Designing a minibinder against bacterial DNA polymerase subunit beta

The starting design is a 64-residue, three-helix minibinder that finds no reliable modelled position on its target, a bacterial DNA polymerase subunit beta. All structures and binding outcomes here come from computation, not measurement.

Target sequence: MSRTFRDLSEEEIKKYREALVKREKERKKAVERRFHKAWDLVRKMSKILHEKYHAKEVIVFGSMIDLSCFNEWSDIDIAIVGIPDDLYFKAVAEILSMSEDFDIDIVDVESCSESLKKVIMEKGIRI

Starting binder sequence: NFRREFVEVLLRLPDGVDSPELKRIYRAYQAYRRARKNGASPEEVSDIKAELVKLFAQLMRQAQ

In silico complex, binder last:
Amino acid sequence: MSRTFRDLSEEEIKKYREALVKREKERKKAVERRFHKAWDLVRKMSKILHEKYHAKEVIVFGSMIDLSCFNEWSDIDIAIVGIPDDLYFKAVAEILSMSEDFDIDIVDVESCSESLKKVIMEKGIRI
Amino acid sequence: NFRREFVEVLLRLPDGVDSPELKRIYRAYQAYRRARKNGASPEEVSDIKAELVKLFAQLMRQAQ
């Protein structure tokens, strides 16, 4: 163990740098796997929402739009249009129960703020 | 875990239930999540959490 930075050999500095690079590489791989897992899950959610709950639109938004915006803390953010009111909370319950690994945010486009609606409609991905 | 509790309440309700109480509870749950995500003060988060717990308790008593 080095006593100070000045006492570290060139080999110790290189070893330290290599460990940091390796750790960052592994973190990025884990984030990428989580991103793909989130997309696999949201495609299943969309199928249920469309087929069982009669959604007219299902829209992914937030950090799932782009891997460069995604990290190990990122949520699943989905917006829904057109689910009948008497089915809406059953749909929410089913979607929320599909994973403990992600925080899931479900937004009803017809009742959200105008600023959020604009982001969803302009930047969101229909699925 | 408030998400799990919310899901359990919804699954116990009869099919086709649409009530102002459920809408209020879900909006409070969404407010709780957004407050935590956006870094709201611990006091703001605690206040929303306390209200959500009250609403759950009231709903569960009425369902009996």
């Amino acid at each position: 163990m080095s006593r100070t930075f000045r006492d570290l050999s060139e080999e110790e500095i290189k070893k330290y740098r290599e460990a940091l690079v390796k750790r960052e590489k592994e973190r990025k791989k884990a984030v990428e796997r989580r991103f793909h897992k989130a997309w696999d899950l949201v495609r299943k959610m969309s199928k249920i929402l469309h087929e069982k709950y009669h959604a007219k639109e299902v829209i992914v938004f937030g950090s799932m739009i782009d891997l460069s915006c995604f990290n190990e803390w990122s949520d699943i953010d989905i917006a829904i249009v057109g689910i009948p009111d008497d089915l809406y909370f059953k749909a929410v319950a089913e979607i929320l129960s599909m994973s403990e690994d992600f925080d899931i945010d479900i937004v009803d486009v017809e009742s959200c703020s105008e600023s959020l609606k604009k982001v969803i409609m302009e930047k969101g991905i229909r699925i | 875990n408030f998400r799990r509790e919310f899901v359990e309440v919804l699954l116990r309700l009869p099919d086709g239930v649409d009530s102002p109480e459920l809408k209020r509870i879900y909006r409070a749950y969404q407010a709780y999540r957004r407050a935590r995500k956006n870094g709201a003060s611990p006091e703001e988060v605690s206040d929303i959490k306390a209200e959500l717990v009250k609403l759950f308790a009231q709903l569960m008593r009425q369902a009996q």

Each design applies a few swaps to the template, meaning the best binder so far. Target residues are always marked as such, and all others belong to the binder.

1. Problem: Arg4Gln and Arg12Glu change two helix 1 residues with no established partners. True or false: they weaken predicted binding.

Solution: True. The binder still has no dependable placement, so contacts cannot explain the decline. The starting design remains the template.

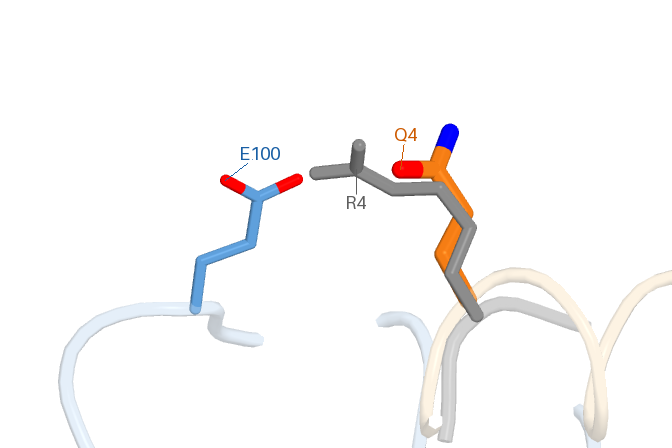
Arg4Gln is shown with target Glu100, with the old side chain in gray, the new in orange and the target residue in blue. Only one of the repeated predictions is pictured each time, with dashes for its possible hydrogen bonds; the text goes by what most predictions agree on, which may be fewer bonds.

2. Problem: Arg3Lys, Phe6Leu and Leu11Gln also alter helix 1, where contacts remain undefined. Describe the change in predicted affinity.

Solution: Predicted affinity falls. The helix loses some hydrophobic surface, but without a settled arrangement the cause is unclear. The swaps are dropped.

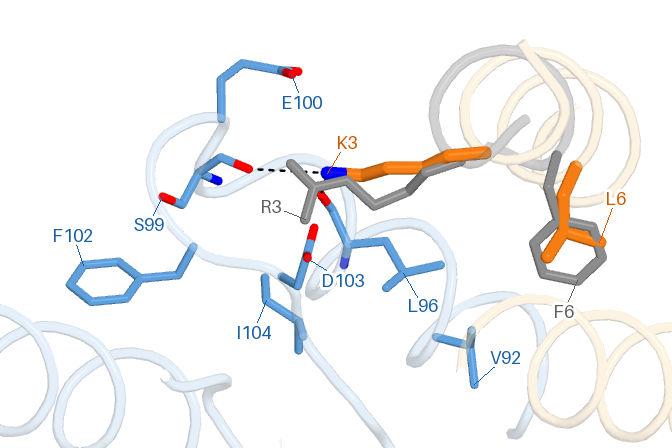
Arg3Lys and Phe6Leu are shown with target Val92, Leu96, Ser99, Phe102 and Ile104.

3. Problem: Arg4Gln in helix 1 joins Ser19Phe and Gln30Arg in helix 2, all at positions without known partners. Is the binder expected to bind more or less avidly?

Solution: Much more avidly, it seems, and the model now places it clearly. Phe19 rests against target Asp85 and Phe89, Arg30 forms a salt bridge with target Asp105, and Gln4 only grazes target Glu100. Aromatic packing and charge pairing plausibly anchor helix 2, though no swap is tested alone. This design becomes the template.

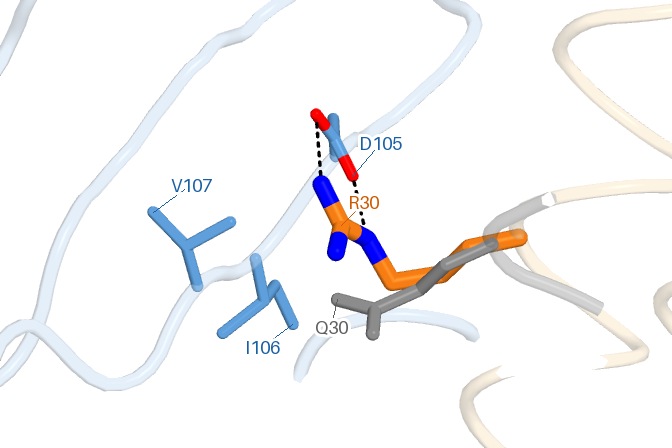
Gln30Arg is shown with target Asp105, Ile106 and Val107.

4. Problem: In helix 2, Tyr26 lies against target Phe89 and Val92 and hydrogen-bonds to the backbone of target Ile106, while Lys37 pairs with target Asp75. Would Tyr26Arg and Lys37Ser make the binder better?

Solution: Probably not; predicted binding looks far worse, and the placement becomes uncertain. Losing an aromatic anchor and a salt bridge together is a likely cause. The template stays.

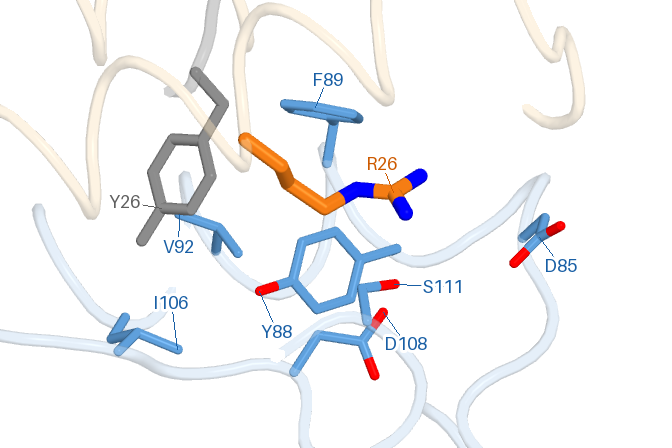
Tyr26Arg is shown with target Tyr88, Phe89, Val92 and Ile106.

5. Problem: Leu11 touches target Ala93, Arg33 in helix 2 forms salt bridges with target Asp75, Asp103 and Asp105, and Glu44 in helix 3 has no lasting target contact. Are Leu11Glu, Arg33Ser and Glu44Lys likely to strengthen binding?

Solution: No, they are predicted to weaken it greatly. Glu11 only brushes target Ala93, and neither Ser33 nor Lys44 holds a contact, although Tyr26 gains packing against target Ile106. Short, neutral serine presumably cannot serve the acidic cluster, and glutamate may suit a nonpolar contact poorly. Nothing carries forward.

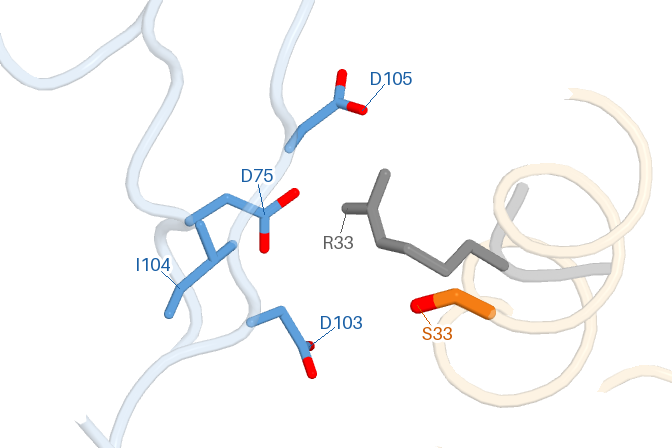
Arg33Ser is shown with target Asp75, Asp103 and Asp105.

6. Problem: Leu10 in helix 1 contacts target Phe89, Val92 and Ala93, Leu11 meets target Ala93, and Phe19 meets target Asp85 and Phe89. True or false: Leu10Phe, Leu11Gln and Phe19Ala make a weaker binder.

Solution: True, it is predicted to become much weaker, with no reliable docking. Crowding at position 10 or reduced nonpolar packing at 11 and 19 could be responsible. The template is unchanged.

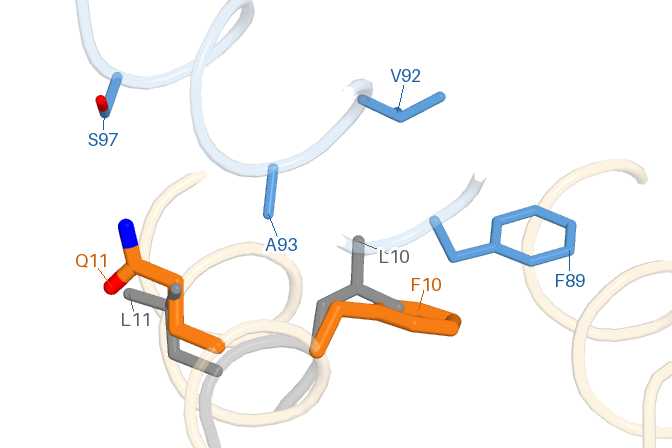
Leu10Phe and Leu11Gln are shown with target Phe89, Val92, Ala93 and Ser97.

7. Problem: Tyr26Asp replaces the ring lying on target Phe89 and Val92, and Arg33His replaces the partner of the target's aspartate cluster. Describe the change in predicted affinity.

Solution: Predicted affinity falls sharply, and the binder loses its defined position. Aspartate brings negative charge toward an already acidic surface, while histidine is short and mostly neutral, so both may contribute. Neither is kept.

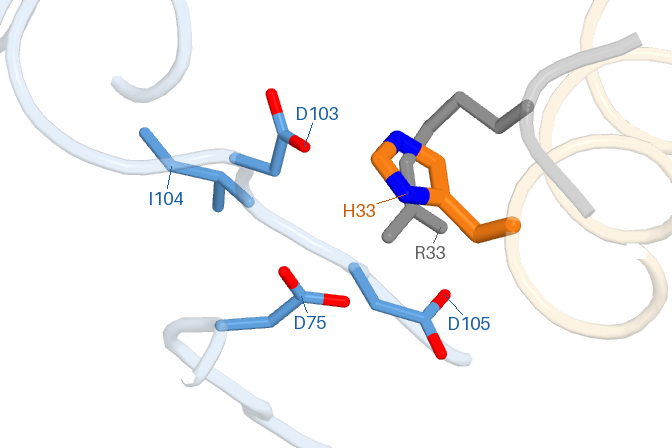
Arg33His is shown with target Asp75, Asp103 and Asp105.

8. Problem: Tyr26Asn and Arg33Asn put neutral amides at those same packing and salt-bridging positions. Does the modelled binder hold the target more or less avidly?

Solution: Far less avidly, it seems, and no clear arrangement emerges. No acidic residue is added this time, which suggests that losing the ring and the arginine is costly in itself. The template stands.

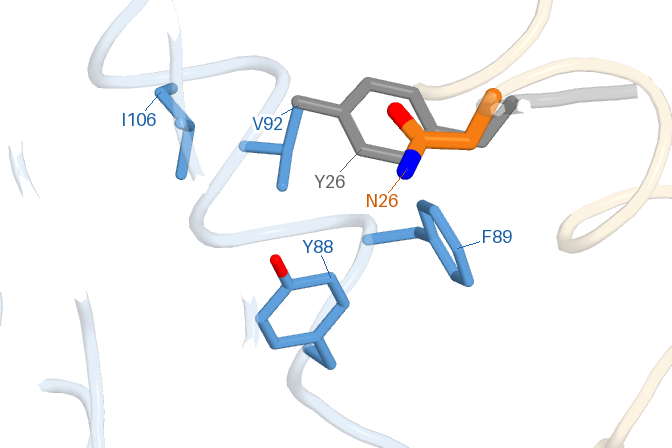
Tyr26Asn is shown with target Tyr88, Phe89, Val92 and Ile106.

9. Problem: Arg3 leans on target Leu96 and hydrogen-bonds to the backbone of target Ser99 and Phe102, while Lys37 pairs with target Asp75. Would Arg3Met and Lys37Tyr make the binder better?

Solution: Probably not; computed binding is much worse, and the contacts become uncertain. Methionine's side chain cannot donate hydrogen bonds and tyrosine has no positive charge, so two polar attachments are probably lost. Both swaps are discarded.

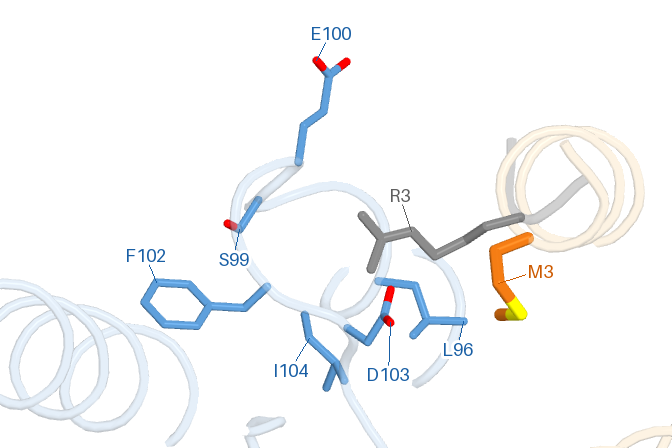
Arg3Met is shown with target Leu96, Ser99, Phe102 and Ile104.

10. Problem: Phe19 sits against target Asp85 and Phe89, and Lys37 bridges to target Asp75. Are Phe19Trp and Lys37Arg likely to strengthen binding?

Solution: No, the prediction is weaker binding. Arg37 keeps the bridge and adds packing, but Trp19 retains only target Phe89. Elsewhere, Arg33 loses its bridge to target Asp75 and its packing against target Asp105, and Arg3 slips off target Leu96. The larger side chains may disturb the wider fit. The template stays.

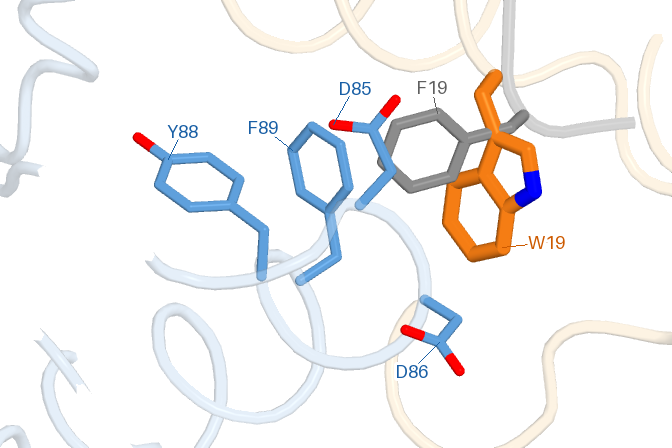
Phe19Trp is shown with target Asp85, Asp86, Tyr88 and Phe89.

11. Problem: Arg33 and Lys37 both pair with target Asp75, and Arg33 also reaches target Asp103 and Asp105. True or false: Arg33Phe and Lys37Leu make a weaker binder.

Solution: True, predicted binding is far weaker, with no trustworthy placement. Hydrophobic side chains cannot form salt bridges, which probably makes them poor partners for this acidic patch. Neither carries forward.

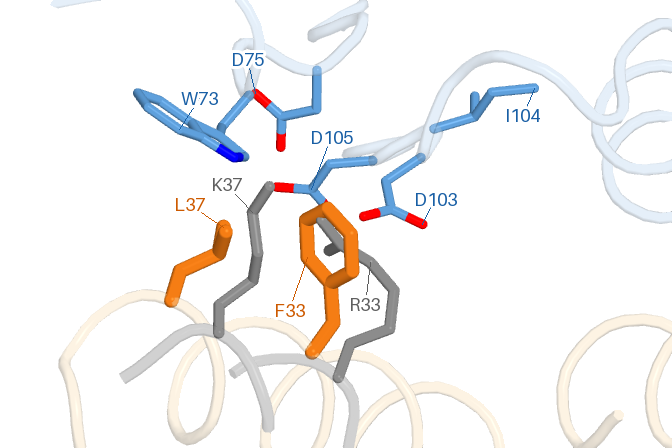
Arg33Phe and Lys37Leu are shown with target Trp73, Asp75, Asp103 and Asp105.

12. Problem: Leu10 touches target Phe89, Val92 and Ala93, Leu22 in helix 2 also touches target Phe89, and Lys37 pairs with target Asp75. Describe the change in predicted affinity from Leu10Lys, Leu22Tyr and Lys37Arg.

Solution: Predicted affinity drops steeply, and the binder no longer settles in place. Burying lysine's charge against a hydrophobic surface is a plausible cost, though the other swaps may share the blame. The template is retained.

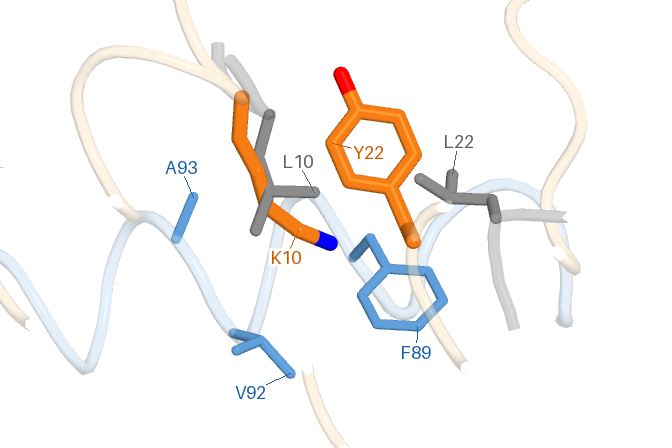
Leu10Lys and Leu22Tyr are shown with target Phe89, Val92 and Ala93.

13. Problem: Val7 in helix 1 contacts target Ala93 and Leu96, Leu11 contacts target Ala93, and Arg33 engages the target's aspartates. After Val7Leu, Leu11Ile and Arg33Pro, does the binder bind more or less avidly?

Solution: Much less avidly, the model suggests, and its position is unresolved. Proline removes the charge and tends to disrupt helices, making it a likely but unproven cause. The swaps are dropped.

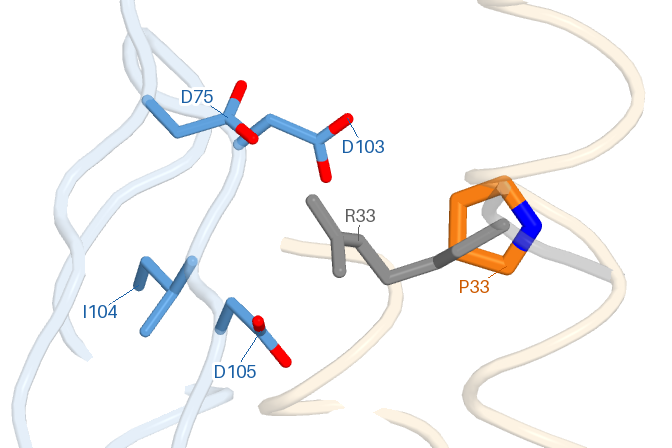
Arg33Pro, laid onto the template's pose, is shown with target Asp75, Asp103 and Asp105.

14. Problem: Leu11Ala shortens the side chain touching target Ala93, and Arg33Trp puts an aromatic group where arginine meets the target's aspartates. Would they make the binder better?

Solution: Probably not; it looks far worse in the prediction and lacks a clear docking site. Tryptophan's bulk apparently cannot replace charge, and alanine may also give up useful packing. The template holds.

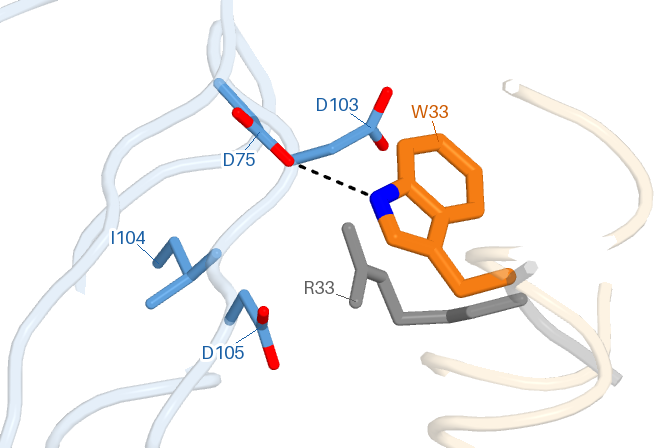
Arg33Trp is shown with target Asp75, Asp103, Ile104 and Asp105.

15. Problem: Arg3 contacts target Leu96 and the backbone of target Ser99 and Phe102, Val7 meets target Ala93 and Leu96, and Phe56 in helix 3 has no regular target partner. Are Arg3Gln, Val7Ala and Phe56Met likely to strengthen binding?

Solution: Yes, predicted binding strengthens greatly. Gln3 hydrogen-bonds to the backbone of target Leu96, Ser99, Phe102 and Ile104, and nestles against target Leu96 and Ile104. Ala7 keeps valine's partners and adds target Ser97, while Met56 makes no lasting contact. Gln4 now touches target Ser97 and bonds to the backbone of target Leu96 and Ser99, although Leu10 loses target Phe89 and Val92. Glutamine's amide both donates and accepts hydrogen bonds, which suits exposed backbone, and alanine may let the helix approach more closely. Their contributions cannot be separated. This design becomes the template.

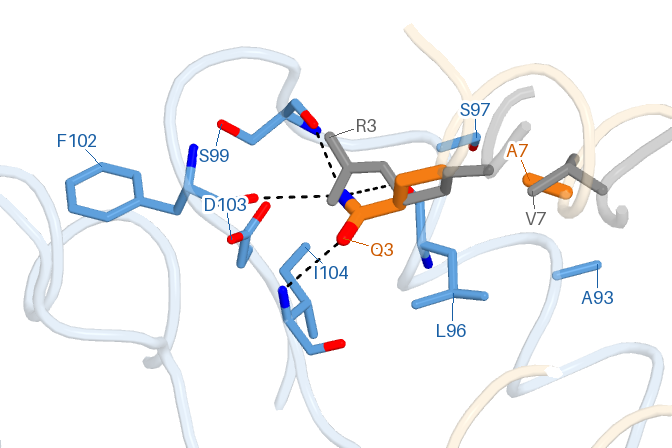
Arg3Gln and Val7Ala are shown with target Ala93, Leu96, Ser97, Ser99, Phe102 and Ile104.

16. Problem: Leu11 touches target Ala93, while Pro14, further along helix 1, has no persistent target contact. True or false: Leu11Trp and Pro14Ser make a weaker binder.

Solution: False, it is predicted to become stronger. Trp11 spans target Lys90 and Ala93, and Ser14 also meets target Lys90. Leu10 regains target Phe89 and Val92, Ala7 loses target Ala93, and Gln4 shifts a backbone hydrogen bond from target Leu96 to target Ser97. The broad ring may cover the target helix better, and removing proline may ease the local backbone. Both swaps join the template.

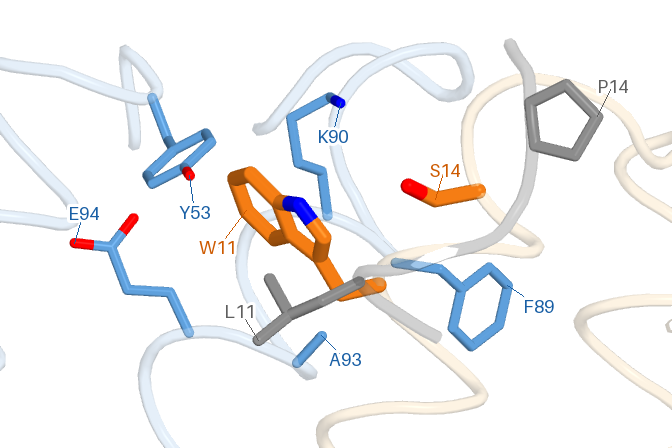
Leu11Trp and Pro14Ser are shown with target Tyr53, Phe89, Lys90, Ala93 and Glu94.

17. Problem: Phe6 rests on target Leu96, Trp11 on target Lys90 and Ala93, and Leu22 on target Phe89. Describe the change in predicted affinity from Phe6Val, Trp11Asn and Leu22Val.

Solution: Predicted affinity falls. Val6 has no stable partner, Asn11 trades packing for a hydrogen bond to target Lys90, and Val22 still reaches target Phe89. Leu10 loses its target contacts, although Ala7 recovers target Ala93 and Gln4 its bond to target Leu96. Thinner hydrophobic packing probably outweighs these gains. The template stays.

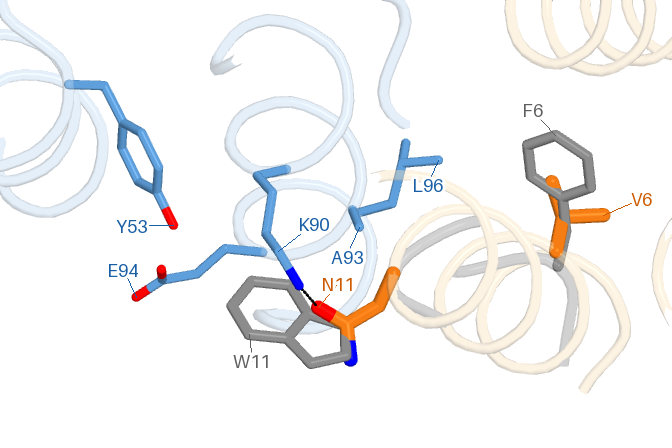
Trp11Asn and Phe6Val are shown with target Tyr53, Lys90, Ala93, Glu94 and Leu96.

The best binder overall is design 16, predicted to bind far better than the start and to form a well-defined interface. It carries Arg3Gln, Arg4Gln, Val7Ala, Leu11Trp, Pro14Ser, Ser19Phe, Gln30Arg and Phe56Met.

Final binder sequence: NFQQEFAEVLWRLSDGVDFPELKRIYRAYRAYRRARKNGASPEEVSDIKAELVKLMAQLMRQAQ

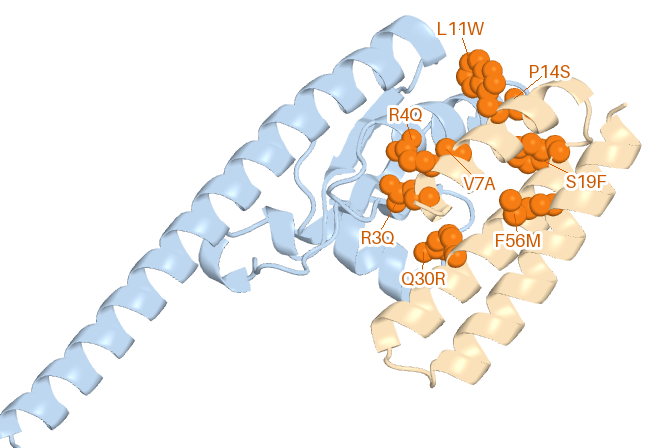
The whole final complex shows the target in pale blue and the binder in pale orange, with side chains that differ from the start as orange spheres.

What this target wants must be inferred from swaps made in groups, but the predictions favor three features. The first is hydrophobic cover for the target helix from Phe89 to Leu96, supplied by aromatic Phe6, Trp11, Phe19 and Tyr26 together with Leu10 and Leu22. At its edge, Ser14 touches target Lys90 and Asp15 pairs with it. The second is glutamine at positions 3 and 4, bonding to target backbone between Leu96 and Ile104, with a small residue at position 7. The third is long, positive side chains facing target Asp75 and Asp105, namely Arg30, Arg33 and Lys37.

The predictions disfavor replacing Tyr26 or Arg33, putting charge at positions 10 or 11, and shrinking the aromatic side chains at the interface. Even conservative swaps deserve caution, since Phe19 with Lys37 is favored over Trp19 with Arg37.